Scientist: This site on a 3'-5' exonuclease domain-containing protein from Mesangiospermae mixes exposed hydrophobic side chains with arginines, acidic residues and backbone groups. How can a 79-residue minibinder cover the greasy parts while satisfying the polar ones?

The target is: MSISIEELDQPYETHQFFEVTLFNDHIETLVTHTPSMVDTWIADTEYIHRHRLNNLIVGLENPVAILQLCVGRRCLIFQLLRLPSPSIPPSLASFLNNRDYSFVGVGIGRDVQKLMVDHGLRVSRSFDLRRLAARVLNMSELRHAGLRRLAREVLEKDVEKPTEVTLSGWDSEFLTLAQVQYACVDAFLSFEIGRTLFLRN

The starting binder is: LSELLDAHLAFSDADFEAAFPSGDAFLDFYPAIENRIQRELFKLRGKRGPEREAVVQLMQKFDRLDTAYEGFPERKRAR

This is the structural model for those sequences.
């Protein structure tokens, strides 16, 4: 059993915590639609990692309706389209716009563009994992690889994602356990692949 | 755990080479330590106080060690 999820506390109106397990990696996952919970997650992340804020690596995924951020084994899933009003957390705008942070993801340029067009959020510094992996590993074919291929090549992990999860309704009021699990895994894989490639560079 | 991290932070290049004869050895060590610290932090979610701060300081030591490792492959090649 390579991937699992555990809902840890009774759900709050504002947020829910999960522990997502991918092989031996245990990722604390916060799901929220509430801006103040996002501000808290960011403040905690910056405090915990305060000695590496001059070069923080952040896994970023921005599918429809949600934004995932992963730093180490802490993942945020922010349900952007559940906002009762268009209230972007102030710390999120500052976090994404921080030039010392490196945001990594597969095809991240499209995600960065969507964040700007849809929400006015600037991501100041990003790296496409496909190009980074192709350069670092000297494997030009990786420029077209998906996240799962990169996880196999860079991390030696075989991670599957059912098609029905990929095509599911991500704009629903509540995410299913499967949706939370794979949203976390995607952001975590992006983080871990990016960190590994930067160490090899 | 704190003592283990302190020992690794004092490593010379030769100590790193002996402990991590390949990049794969380091990549196995790093996640295992981070996972252990993060699980302790997760148990303390929502709390404030010296117990949580002690675990945060462990993660901060880990971050310093991770930064030190960033230079190791370059120093090894230059040797």
């Amino acid at each position: 059993m390579s991937i699992s999820i555990e809902e840890l506390d009774q759900p709050y109106e504002t947020h829910q915590f999960f522990e997502v397990t991918l092989f031996n990696d245990h990722i604390e996952t916060l799901v929220t639609h509430t801006p103040s919970m996002v501000d808290t997650w960011i403040a905690d992340t910056e405090y915990i990692h305060r000695h590496r804020l001059n070069n923080l690596i952040v896994g970023l995924e921005n599918p429809v309706a949600i934004l995932q951020l992963c730093v180490g084994r802490r993942c945020l899933i922010f349900q952007l389209l559940r906002l009762p009003s268009p209230s972007i957390p102030p710390s999120l705008a500052s976090f994404l716009n921080n030039r010392d942070y490196s945001f990594v993801g597969v095809g991240i340029g499209r995600d960065v563009q969507k964040l700007m067009v849809d929400h006015g959020l600037r991501v100041s510094r990003s790296f496409d994992l496909r190009r980074l992996a192709a350069r670092v590993l000297n494997m030009s074919e990786l420029r077209h690889a998906g996240l799962r291929r990169l996880a196999r090549e860079v991390l030696e992990k075989d991670v599957e994602k059912p098609t029905e999860v990929t095509l599911s309704g991500w704009d629903s009021e509540f995410l299913t356990l499967a949706q939370v699990q794979y949203a976390c895994v995607d952001a975590f894989l992006s983080f871990e692949i990016g960190r590994t490639l930067f160490l090899r560079n | 755990l704190s003592e283990l991290l302190d020992a690794h932070l004092a490593f010379s290049d030769a100590d790193f080479e002996a402990a991590f004869p390949s990049g794969d050895a380091f990549l196995d060590f790093y996640p295992a330590i981070e996972n252990r610290i993060q699980r302790e932090l997760f148990k303390l979610r929502g709390k404030r106080g010296p117990e949580r701060e002690a675990v945060v300081q462990l993660m901060q030591k880990f971050d310093r060690l991770d930064t030190a490792y960033e230079g190791f492959p370059e120093r090894k090649r230059a040797r």

Colleague: Every structure and binding effect we discuss is computed, not measured. Each mutant is compared with the parent, meaning the best design so far, and replaces it only by improving on it.

Scientist: With P73L, does the binder become less sticky toward the target?

Colleague: No, it is predicted to become stickier. In binder helix 4, Pro73 only grazes target Leu199, whereas leucine packs against it, probably burying more hydrophobic surface. Binder Asp24 also gains a salt bridge to target Arg200, although binder Gln60 loses its hydrogen bond to target Arg50, and binder Asp63 its salt bridge to target Arg52. P73L is carried forward.

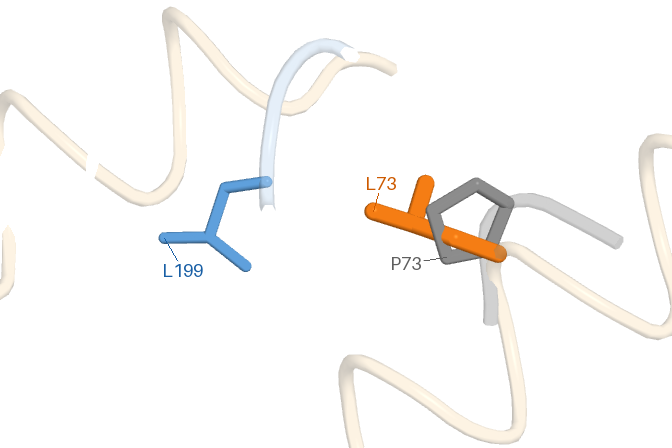
P73L beside target Leu199, with the old binder laid onto the new pose, the old side chain gray, the new one orange and the target's residues blue. Here and below, any dashes link polar atoms that lie close in one sampled model; the text goes by what most predictions agree on, which may be fewer bonds.

Scientist: Would you expect T67Y to loosen the binder's hold?

Colleague: Yes, the modelled hold loosens. Thr67 in binder helix 4 hydrogen-bonds to target Arg52, while tyrosine merely brushes target Asn54. Losing touch with the arginine may be the cost, even though binder Gln60 regains its bond to target Arg50.

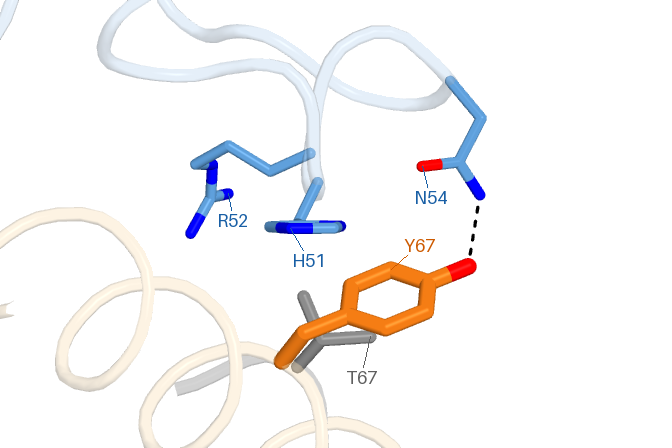
T67Y with target His51, Arg52 and Asn54.

Scientist: Does T67M strengthen or weaken the complex?

Colleague: Neither, by prediction. Methionine replaces the hydrogen bond with packing against target Arg52, and binder Glu70 gains a hydrogen bond to target Asn55. Either way of engaging the arginine seems acceptable.

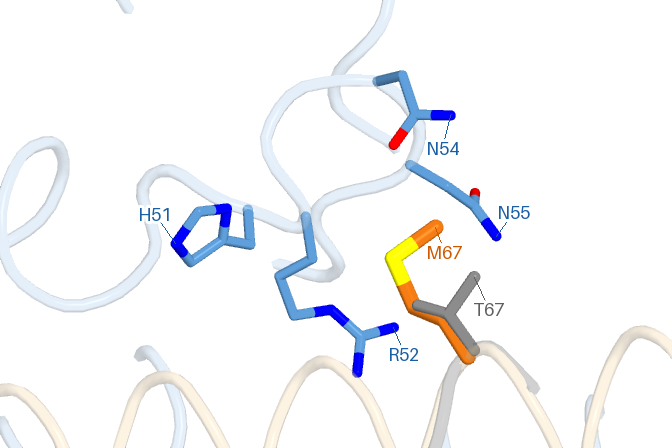
T67M with target His51, Arg52, Asn54 and Asn55.

Scientist: Would the binder bind better or worse after L41P?

Colleague: Far worse, the prediction says. Leu41 in binder helix 3 hardly reaches target Ile48, and proline makes no lasting contact. Proline lacks the backbone hydrogen a helix needs, so it probably distorts this one. Despite new contacts elsewhere, binder Asn35 loses hydrogen bonds to target Asp25 and the His26 backbone, and binder Val56 comes off target Ile48.

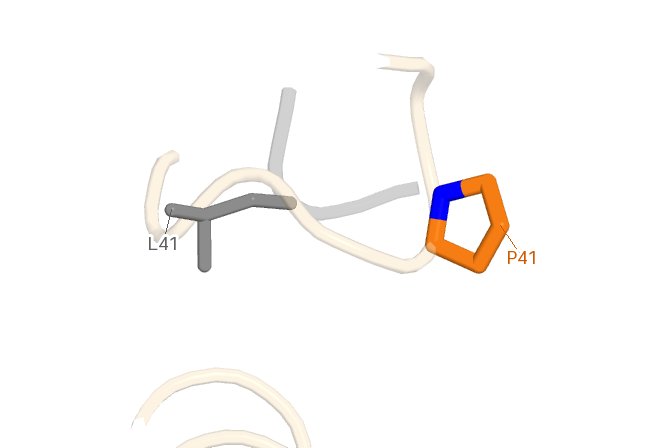
L41P, with the old binder laid onto the new pose and no target residue near enough to draw.

Scientist: Does N35E/R39H make the binder stickier?

Colleague: No, it is computed to be far less sticky. In the parent's helix 3, Asn35 hydrogen-bonds to target Asp25, Arg73 and the His26 backbone, while binder Arg39 forms a salt bridge with target Glu19 and engages target His26. Neither replacement can be placed reliably. Glutamate might repel target Asp25, but the blame cannot be divided between the substitutions.

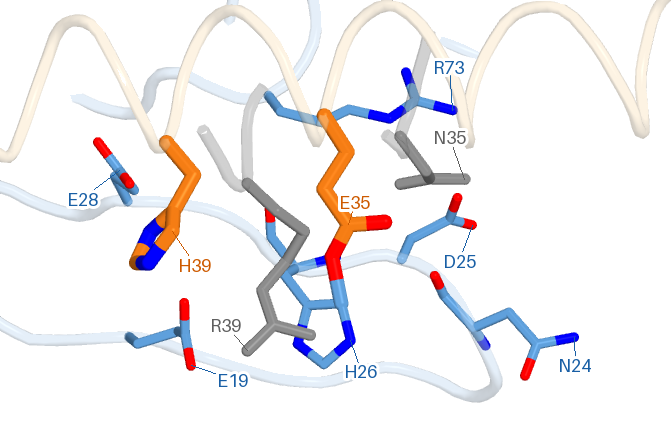
N35E/R39H with target Glu19, Asp25, His26 and Arg73.

Scientist: With G23P, does the binder lose stickiness?

Colleague: No, its predicted stickiness rises. Gly23, early in binder helix 3, scarcely meets target Leu199, but proline rests against target Leu199 and Arg200. Binder Arg45 also gains packing on target Phe17. Proline is often tolerated near a helix's start, where it may add both rigidity and contact surface. G23P joins the parent.

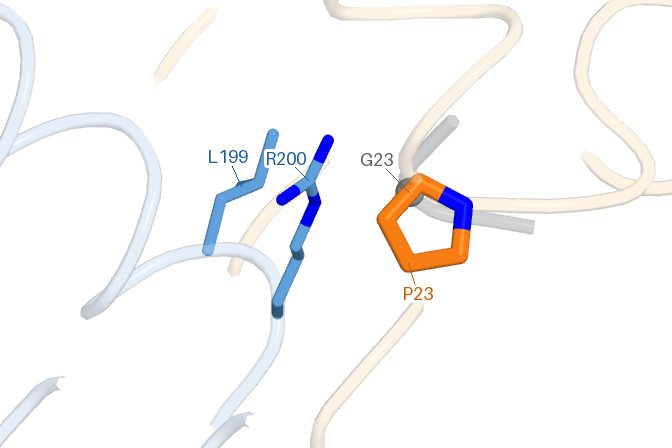
G23P with target Leu199 and Arg200.

Scientist: Would you expect N35F to loosen the hold?

Colleague: Yes, the computed hold loosens greatly. Phenylalanine packs against target His26 but cannot supply asparagine's hydrogen bonds to target Asp25, Arg73 and the Asn24 and His26 backbones. Binder Arg39 also stops packing on target His26. This spot apparently needs a compact side chain that both donates and accepts hydrogen bonds.

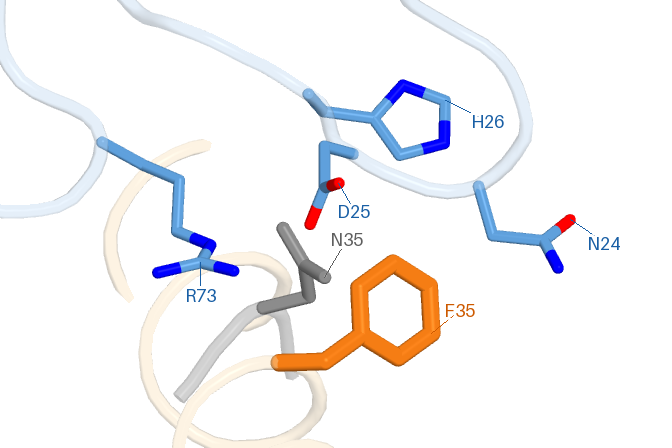
N35F with target Asn24, Asp25, His26 and Arg73.

Scientist: Does M59N/E70H strengthen or weaken the complex?

Colleague: It weakens the modelled complex. In binder helix 4, Met59 lies against target Ile48 and His49; asparagine keeps only Ile48, adding a hydrogen bond to its backbone. Binder Glu70 skims target Asn55 and Leu199, whereas histidine packs on that leucine. Binder Pro23 also slips off target Arg200. Either substitution could be responsible.

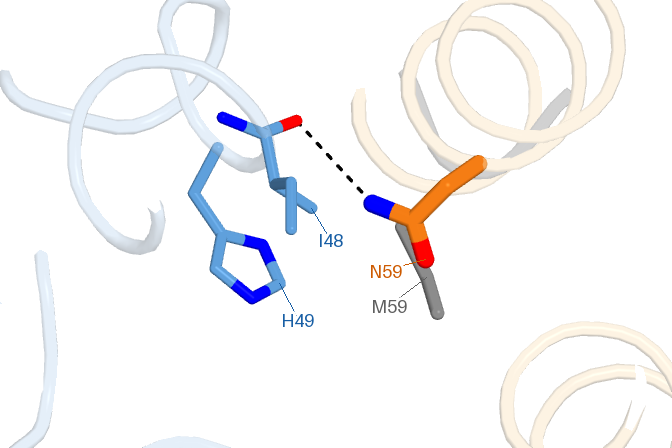
M59N with target Ile48 and His49.

Scientist: Would binding be better or worse after D24V?

Colleague: Worse, by prediction. Asp24 in binder helix 3 pairs with the positive charge of target Arg200, while valine finds no stable partner, which plausibly explains the decline. Packing also disappears between binder Pro23 and target Arg200, and between binder Arg45 and target Phe17.

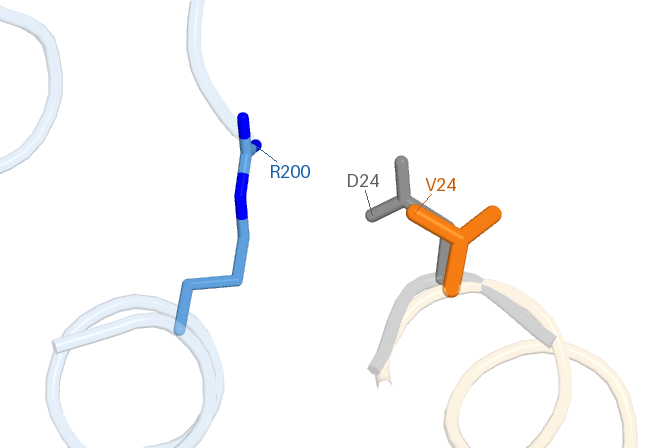
D24V with target Arg200.

Scientist: Does F42M/D66F make the binder stickier?

Colleague: Yes, it is predicted to be stickier. In binder helix 3, Met42 keeps phenylalanine's packing on target Glu19 and Glu28, trading target Leu8 and Phe18 for His26. In binder helix 4, Phe66 exchanges aspartate's salt bridges to target Arg52 and Arg195 for packing on target Arg195 and Leu199, perhaps shielding their nonpolar portions from water. Binder Asn35 and Gln38 gain contacts with target Arg73, while binder Pro23 loses its packing and binder Met59 leaves target His49. Neither substitution can be credited alone, and both join the parent.

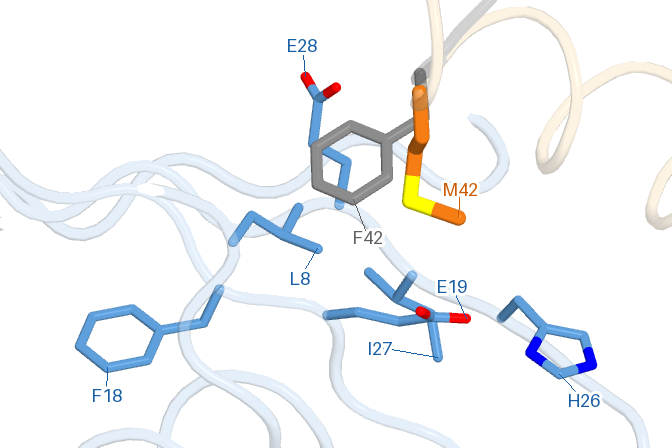
F42M with target Leu8, Phe18, Glu19, His26 and Glu28.

Scientist: With D24Y, does the binder become less sticky?

Colleague: No, it is expected to be about equally sticky. Tyrosine gives up the salt bridge to target Arg200 but hydrogen-bonds to it and packs against it. Taken with valine, this suggests that engaging the arginine matters more than carrying a negative charge.

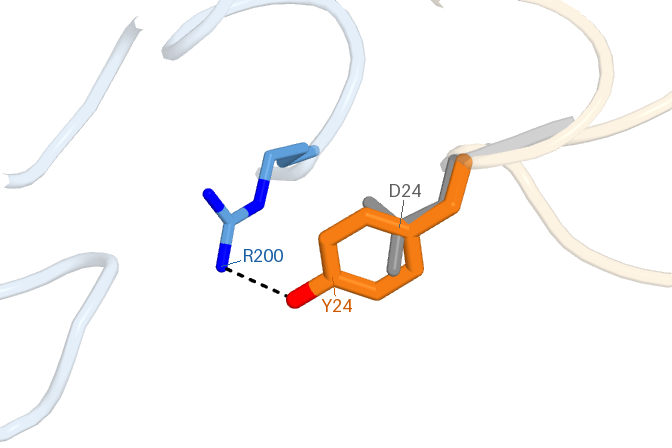
D24Y with target Arg200.

Scientist: Would you expect M59Q to loosen the hold?

Colleague: No, the predicted hold is essentially unchanged. Glutamine preserves methionine's packing on target Ile48 and also reaches target His49. Its similar length may let it cover the same surface despite its polar tip.

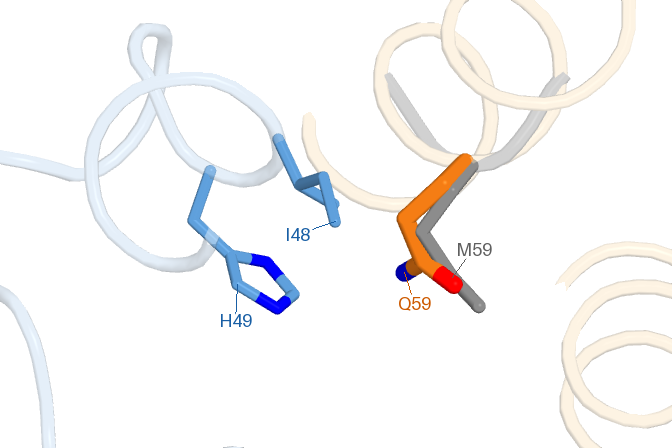
M59Q with target Ile48 and His49.

Scientist: Does Q60N strengthen or weaken the complex?

Colleague: Neither, as modelled. Gln60 in binder helix 4 hydrogen-bonds to the target's Tyr47 backbone and leans on target Arg50 and His51. The shorter asparagine retains only the histidine. New contacts elsewhere, including a salt bridge from binder Glu53 to target Arg50, may compensate.

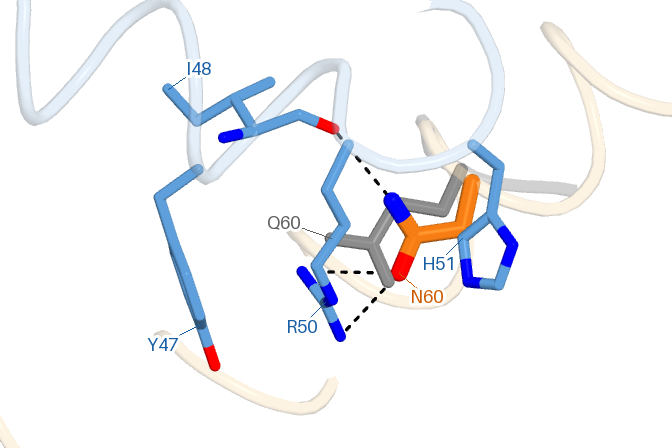
Q60N with target Tyr47, Ile48, Arg50 and His51.

Scientist: Would the binder bind better or worse after Q60D?

Colleague: Neither, predicted binding is similar. Aspartate also lets go of target Tyr47 and Arg50, but keeps the packing on target His51 and hydrogen-bonds to it. Binder Gln57 picks up a hydrogen bond to target Arg50, while binder Arg64 leaves target His51. This polar patch seems to accept several arrangements.

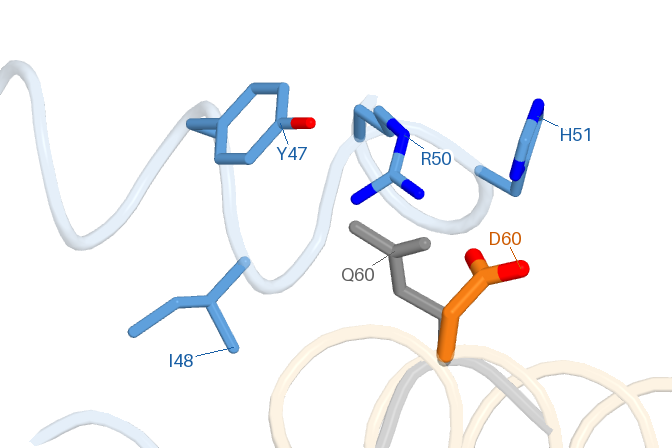
Q60D with target Tyr47, Ile48, Arg50 and His51.

Scientist: Does F66Y make the binder stickier?

Colleague: No, computed stickiness stays about level. Both rings sit against target Arg195 and Leu199, so the hydroxyl appears to add little, even with a new hydrogen bond from binder Tyr30 to target Arg195.

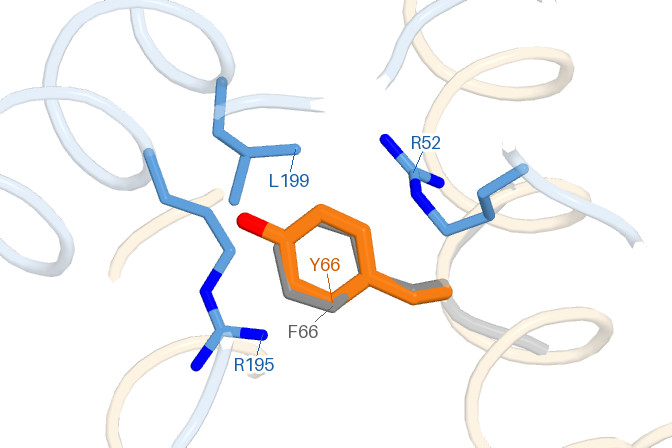
F66Y with target Arg52, Arg195 and Leu199.

Scientist: With Q38Y, does the binder become less sticky?

Colleague: No, it is predicted to stick about as well. Gln38 in binder helix 3 packs on target Arg73 and hydrogen-bonds to its backbone. Tyrosine spreads across target Gly72, Arg73 and Arg74 and bonds to target His49 instead. Binder Asn35, however, loses packing on target Asp25, His26 and Arg73, so gains and losses may cancel.

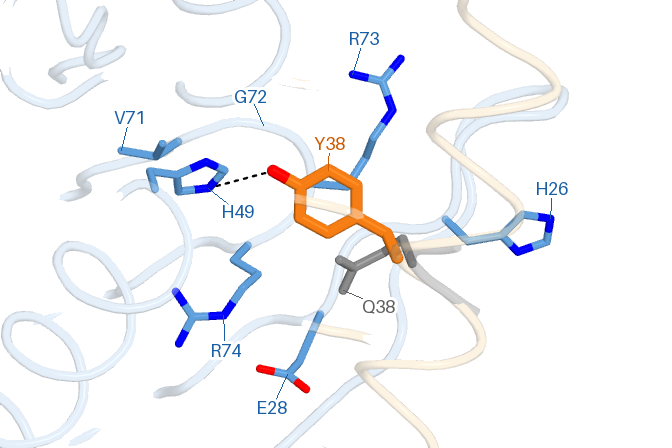
Q38Y with target His49, Gly72, Arg73 and Arg74.

Scientist: Which design comes out best overall?

Colleague: The one carrying G23P/F42M/D66F/P73L, which is predicted to bind far better than the starting binder.

Its sequence is: LSELLDAHLAFSDADFEAAFPSPDAFLDFYPAIENRIQRELMKLRGKRGPEREAVVQLMQKFDRLFTAYEGFLERKRAR

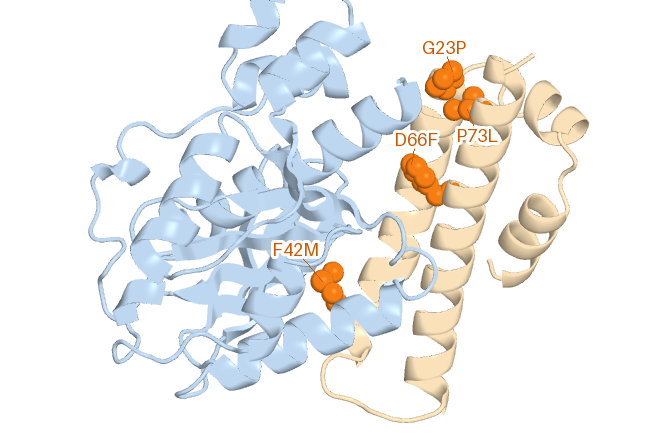
The whole final complex, with the target pale blue, the binder pale orange and the G23P/F42M/D66F/P73L side chains as orange spheres.

Scientist: So what does this target want from a binder?

Colleague: The predictions favor hydrophobic cover around target Leu199 together with a polar network around target Asp25, His26 and Arg73, supplied by binder helices 3 and 4. On the binder, that means leucine at 73 and asparagine at 35. Proline is favored at 23, though its packing does not persist in the final design. An aromatic ring at 66 and methionine at 42 are supported only as a pair.

Binder position 24 appears to need a side chain that engages target Arg200, such as aspartate or tyrosine, and position 67 one that engages target Arg52, such as threonine or methionine. Binder positions 38, 59 and 60 tolerate the single substitutions considered here. The predictions disfavor proline at 41, phenylalanine at 35, valine at 24, tyrosine at 67, and the pairs N35E/R39H and M59N/E70H.